A nanobody against the Enterococcus SseB protein N-terminal domain-containing protein

The nanobody covered a largely helical surface on its target, the SseB protein N-terminal domain-containing protein of Enterococcus. Exposed tyrosine, methionine and leucine side chains formed a nonpolar patch, bordered by threonines and by polar loops with backbone groups free for hydrogen bonding. All structures and binding effects described here came from computation rather than measurement.

Target sequence: MRARDLLTALTTTTQQEYQGIYLSRKETLVPFTTIAQDASGNLILFFEPNRPPLSIKELYTSLMLHKNLPLLYWDGEERQKVYGFREEDQQIIL

Starting nanobody: QVQLVESGGGLVQAGGSLRLSCAASGSISPDAIRGWYRQAPGKQRELVAAILDEDRISYADSVKGRFTLSRDNAKNTVYLQMNSLKPEDTAVYYCNVFQKGFYWGQGTQVTVSS

This is the structural model for those sequences.
Amino acid sequence: MRARDLLTALTTTTQQEYQGIYLSRKETLVPFTTIAQDASGNLILFFEPNRPPLSIKELYTSLMLHKNLPLLYWDGEERQKVYGFREEDQQIIL
Amino acid sequence: QVQLVESGGGLVQAGGSLRLSCAASGSISPDAIRGWYRQAPGKQRELVAAILDEDRISYADSVKGRFTLSRDNAKNTVYLQMNSLKPEDTAVYYCNVFQKGFYWGQGTQVTVSS
């Protein structure tokens, strides 16, 4: 998907306050920590247990600034496609 | 809690102009993202324009050069000036604030006739 597609999907969220955005990895939630472009022009989301998390606002700002870029996430070994998200409590999980 | 009230929608001929207003009540963070989304029948809600921070503004490609987003902090109000309107701009326009989640207004209808 492109960054604008995730932005549109996030408008369907039902709660007014969220704690953050997470990746479910090996049944553990890992927080969103970094966003960057790669050499091919992809927007890459990073999730790391040992770094300070970035806010949902920081994600939204990046999605709006780079709305036409392809969107991927780093799973720790390779780039992966973003297919959508689910909600659990006040957490958004990719 | 934040409550948002849109006004200024209506029926206008193609090539005309409208100015939408969104008054907010409640506590809004100084760095909240404020803007407008729209939804045409049978389509997904899409971003029209948003103030990101320090007056950085993101516009949808389809409205660049025709729409201008601005705000009046004293009135806690965001404005969307819509010029050179086209039938394709026909939609319900929603005021939006994002800080820790989305806050939405009730929507205001904009109808552009040919």

Residues are numbered sequentially along each chain, not by an antibody scheme. At the outset, all three CDRs met the target helix that carries I56, K57, Y60, M64 and L65. CDR3 also reached the target's Q16 to Y18 loop, CDR2 reached its K67, and framework residues lay against its L7, T8 and T11.

Variant 1. Y103H replaced a CDR3 tyrosine that rested against target Q16. Predicted binding was weaker, and the starting sequence remained the working design. Histidine found no lasting partner, perhaps because its smaller, more polar ring lay less well against the glutamine.

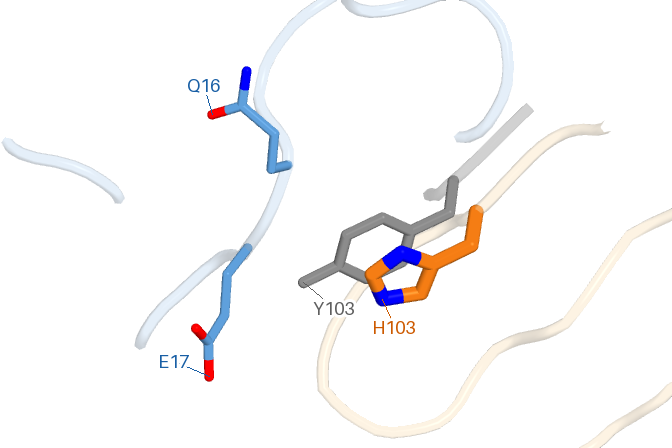
Y103H beside target Q16 and E17, with the old side chain gray, the new one orange and target residues blue. In every panel, a dashed line is a polar contact in that particular model; the discussion ignores those that don't recur across predictions.

Variant 2. F102L removed a CDR3 ring that touched target L10, T11 and Y60. The variant was predicted to bind much more weakly and was dropped. It could not be placed reliably on the target, which suggested that this site needed a broader side chain than leucine.

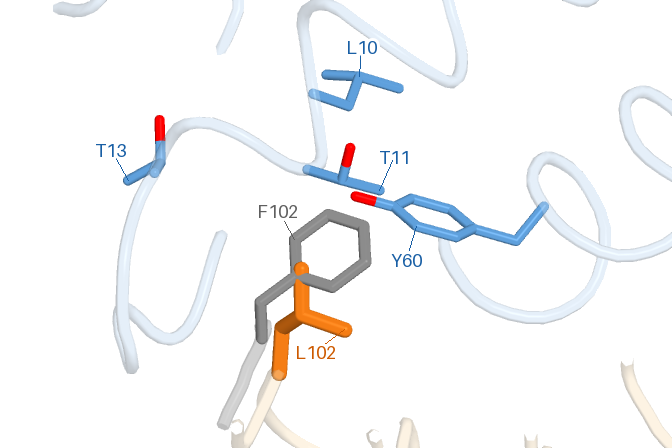
F102L with target L10, T11, T13 and Y60.

Variant 3. F98I changed a CDR3 phenylalanine lying against target I56, K57 and Y60. Predicted binding was stronger, and this became the working design. Isoleucine kept only the Y60 contact, but binder I33 now reached Y60 too, and binder F102 traded target L10 and T11 for Y18. The smaller side chain may have let its neighbors settle more favorably.

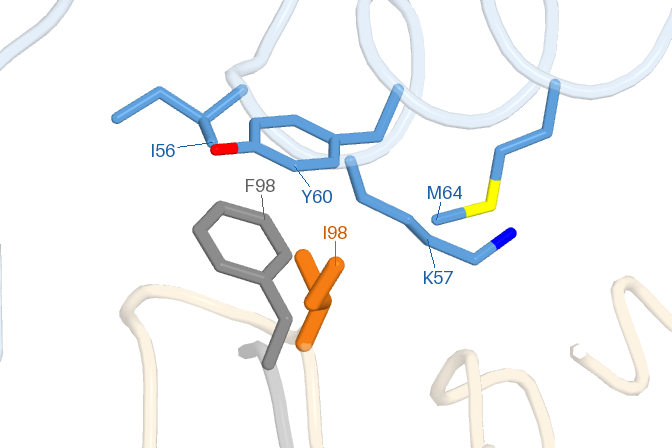
F98I with target I56, K57, Y60 and M64.

Variant 4. In CDR1, D31H replaced an aspartate that leaned on target K57 and hydrogen-bonded to it through the backbone. The substitution was expected to hurt considerably and was not kept. Histidine held no steady contact, and framework packing against target T8 and T11 was lost. An acidic residue probably suited the nearby lysine better.

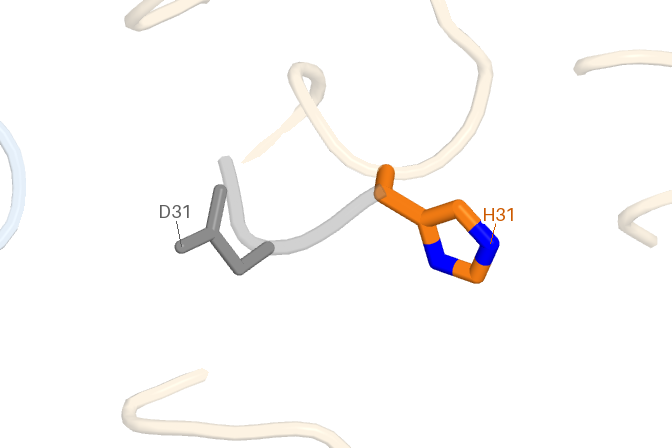
D31H, with the old binder laid onto the new pose.

Variant 5. S58T/Y59W/Y103V altered CDR2 and CDR3 together. Binder S58 had touched target M64 and hydrogen-bonded to its backbone, the backbone of Y59 had bonded to target K67, and Y103 by now bonded to target E17. The combination was predicted to bind more tightly and was carried forward. T58 kept the M64 contacts and added a hydrogen bond to K67, W59 kept the backbone bond, and V103 lay against target Q16. Binder G101 and F102 also gained backbone bonds to target Q16 and Q15. Closer loop pairing may have contributed, but no single substitution could be credited.

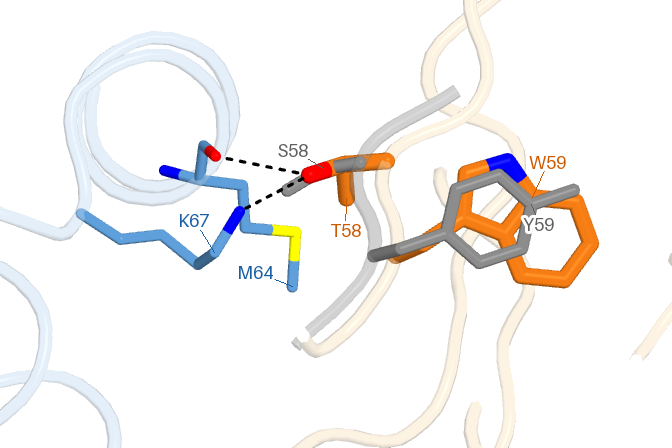
S58T and Y59W with target M64 and K67.

Variant 6. F102W enlarged the CDR3 ring, which now sat among target T13, Y18, I56, Y60 and I92. This was expected to help, and tryptophan entered the working design. It packed against target T13, Q15, Y18, I56 and Y60 and hydrogen-bonded to Y60. The indole likely suited this partly polar site by offering both a broad face and an NH donor.

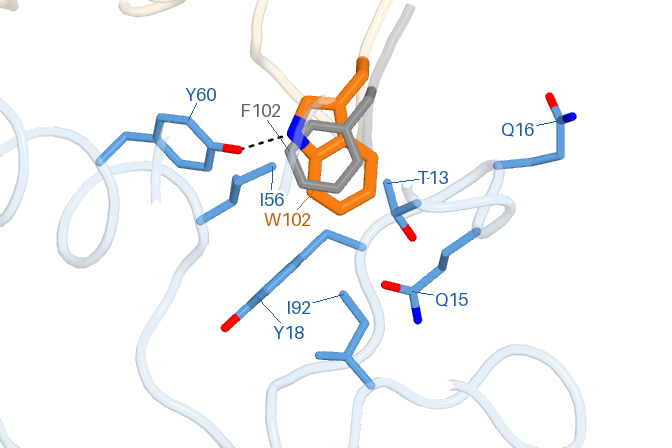
F102W with target T13, Q15, Q16, Y18, I56, Y60 and I92.

Variant 7. T58V exchanged a hydroxyl for a methyl on the CDR2 residue that touched target M64 and bonded to its backbone. Predicted binding was far weaker, so threonine stayed. Valine packed against target M64 and K67 without the hydrogen bond. Because the two side chains are similar in shape, the missing hydroxyl was the probable cause.

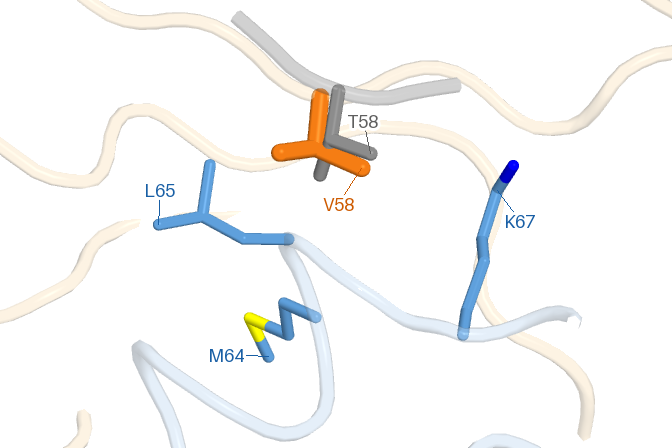
T58V with target M64, L65 and K67.

Variant 8. W59Y restored the original CDR2 tyrosine where tryptophan's backbone bonded to target K67. Predicted binding was essentially unchanged, and W59 was retained. Tyrosine made the same bond, consistent with a contact that depended little on which ring was present.

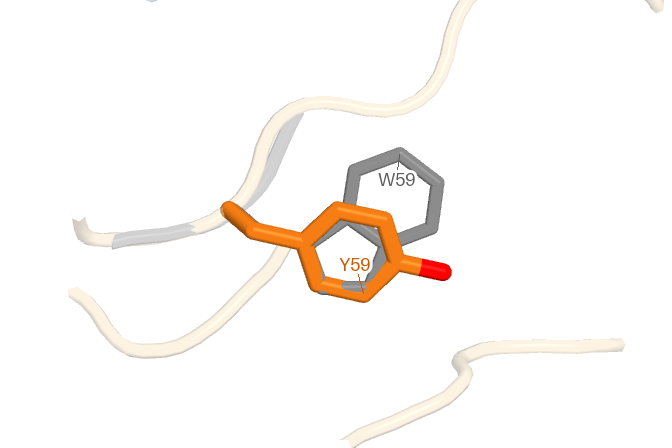
W59Y in the binder.

Variant 9. G101N added a side chain to a CDR3 glycine that only grazed target Q16, E17, Y18 and I56. The variant was predicted to bind far more weakly and was set aside. Asparagine touched E17, but binder K100 lost its backbone bond to Y18, and binder W102 lost contact with target T13. Glycine's small size or flexibility may have allowed the two loops to pair.

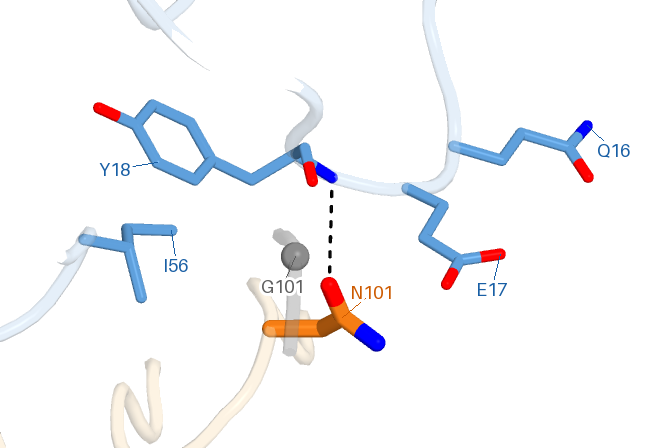
G101N with target Q16, E17, Y18 and I56.

Variant 10. T58S/K100R/G101Y changed the CDR2 threonine bonded to target M64, the CDR3 lysine whose backbone paired with target Y18, and the adjacent glycine. Together they were expected to hurt greatly, and none was kept. No dependable binding geometry emerged. A bulky ring in place of glycine was a plausible cause, though the three effects could not be separated.

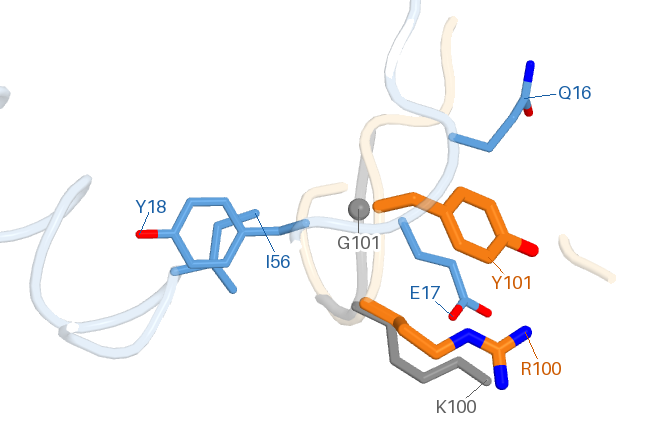
K100R and G101Y laid onto the earlier design's pose, with target Q16, E17, Y18 and I56.

Variant 11. I33L moved the branch point of a CDR1 side chain that spanned target K57, Y60 and M64. Predicted binding weakened, and isoleucine remained. Leucine touched only Y60, suggesting that shape mattered here as well as nonpolar character.

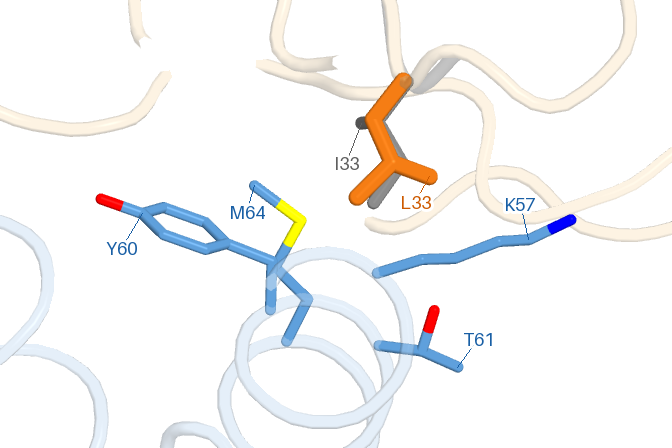
I33L with target K57, Y60, T61 and M64.

Variant 12. I98F returned phenylalanine to CDR3, where isoleucine now touched target I56 and Y60. The reversion was predicted to bind much more weakly and was discarded. The ring regained target K57, but binder R45 lost its contacts with target T8 and T11, and binder T58 no longer packed against target M64. As variant 3 had suggested, bulk here seemed to disturb the fit elsewhere.

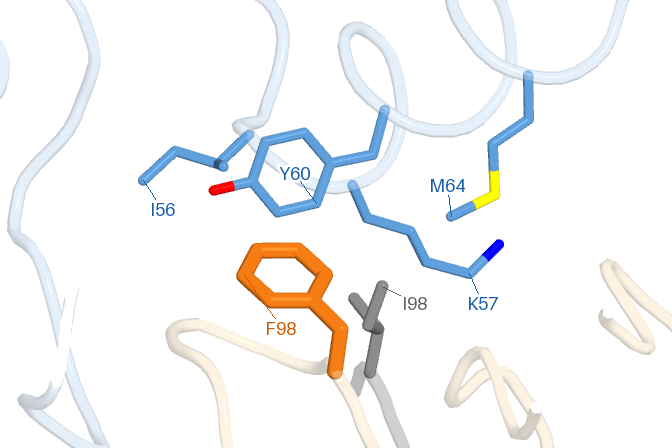
I98F with target I56, K57, Y60 and M64.

Variant 13. K100Y replaced the CDR3 lysine that paired with target Y18 backbone to backbone. Predicted binding was much weaker, and lysine was kept. The variant had no reliable modelled placement. Since the original bond used only main-chain atoms, the contacts did not explain the loss.

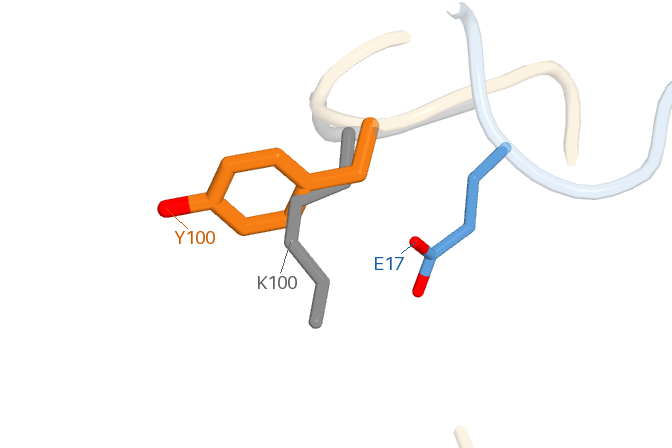
K100Y laid onto the earlier design's pose, with target E17.

Variant 14. L52H/T58P/W102Y changed the CDR2 leucine covering target M64 and L65, the threonine bonded to M64, and the CDR3 tryptophan lodged by target Y18 and Y60. The set was expected to hurt severely and was not adopted. The complex could not be modelled with confidence. Added polarity, proline's rigidity and lack of a hydroxyl, or the smaller aromatic ring could each have contributed.

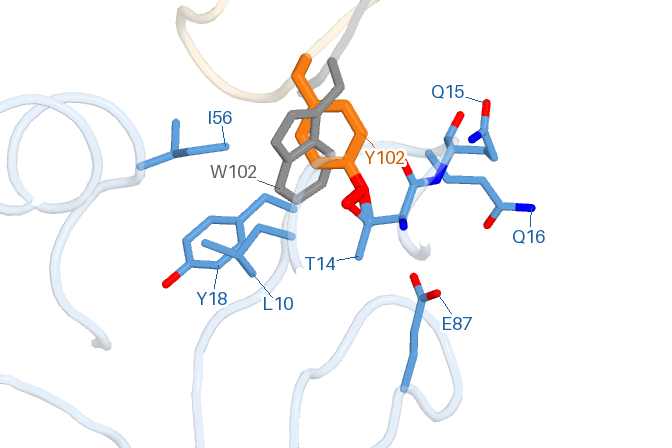
W102Y with target L10, T14, Q15, Q16, Y18, I56 and E87.

Variant 15. I33V shortened the CDR1 isoleucine lying across target K57, Y60 and M64. Predicted binding was far weaker, leaving the working design unchanged. Valine reached only M64 and was probably too short to span the patch. A new salt bridge from binder D31 to K57 evidently did not compensate.

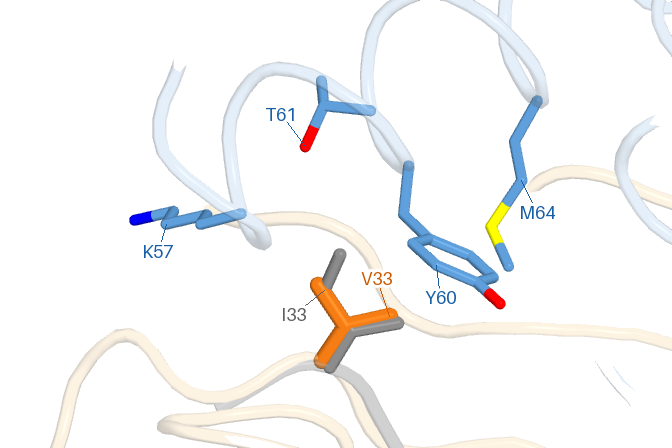
I33V with target K57, Y60, T61 and M64.

Variant 16. G101R placed a long, charged side chain where the CDR3 glycine skimmed target Q16, E17, Y18 and I56. The variant was predicted to bind much more weakly, and glycine stayed. Arginine lay against Q16 and E17 with no contacts lost elsewhere, so the contacts alone gave no explanation. As with asparagine, a loop shape favored by glycine may have been strained.

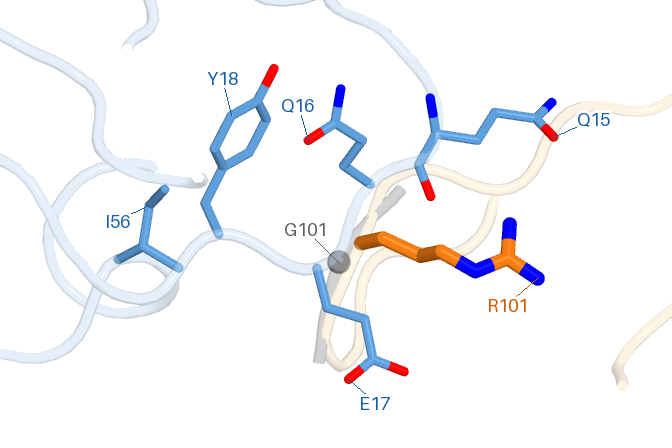
G101R with target Q15, Q16, E17, Y18 and I56.

The best design overall was variant 6, which carried S58T/Y59W/F98I/F102W/Y103V. Its predicted binding was far stronger than that of the starting nanobody, and its interface was modelled with confidence.

Final nanobody: QVQLVESGGGLVQAGGSLRLSCAASGSISPDAIRGWYRQAPGKQRELVAAILDEDRITWADSVKGRFTLSRDNAKNTVYLQMNSLKPEDTAVYYCNVIQKGWVWGQGTQVTVSS

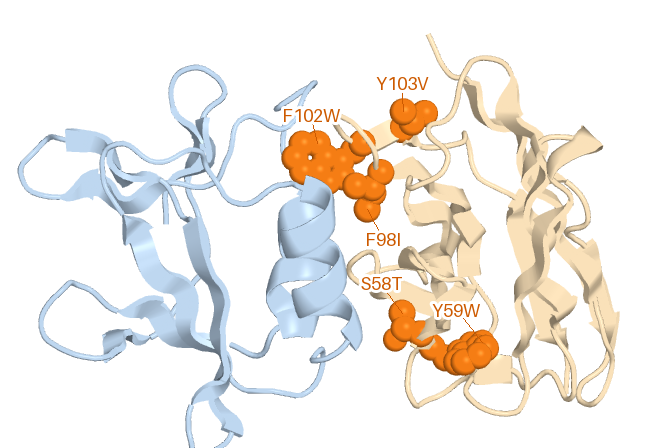
The whole final complex, with the target pale blue, the binder pale orange and side chains that differ from the start as orange spheres.

Against this target, the predictions favored closely fitted nonpolar side chains over Y60 and M64. On the binder, that meant isoleucine at 33 rather than leucine or valine, and isoleucine at 98 rather than phenylalanine. Binder L47, A50 and L52 completed the cover of M64, although none was varied alone. Binder position 102 favored a large aromatic residue, with tryptophan the best of those tried.

Around that core, the predictions favored a hydroxyl at binder position 58 for the backbone of target M64, aspartate at 31 beside target K57, and lysine and glycine at 100 and 101 along the target's Y18 loop. Binder position 59 accepted tyrosine or tryptophan about equally. The changes to avoid, all expected to hurt, were adding a side chain at 101, removing the hydroxyl at 58, and placing histidine at 31 or 103, tyrosine at 100 or leucine at 102.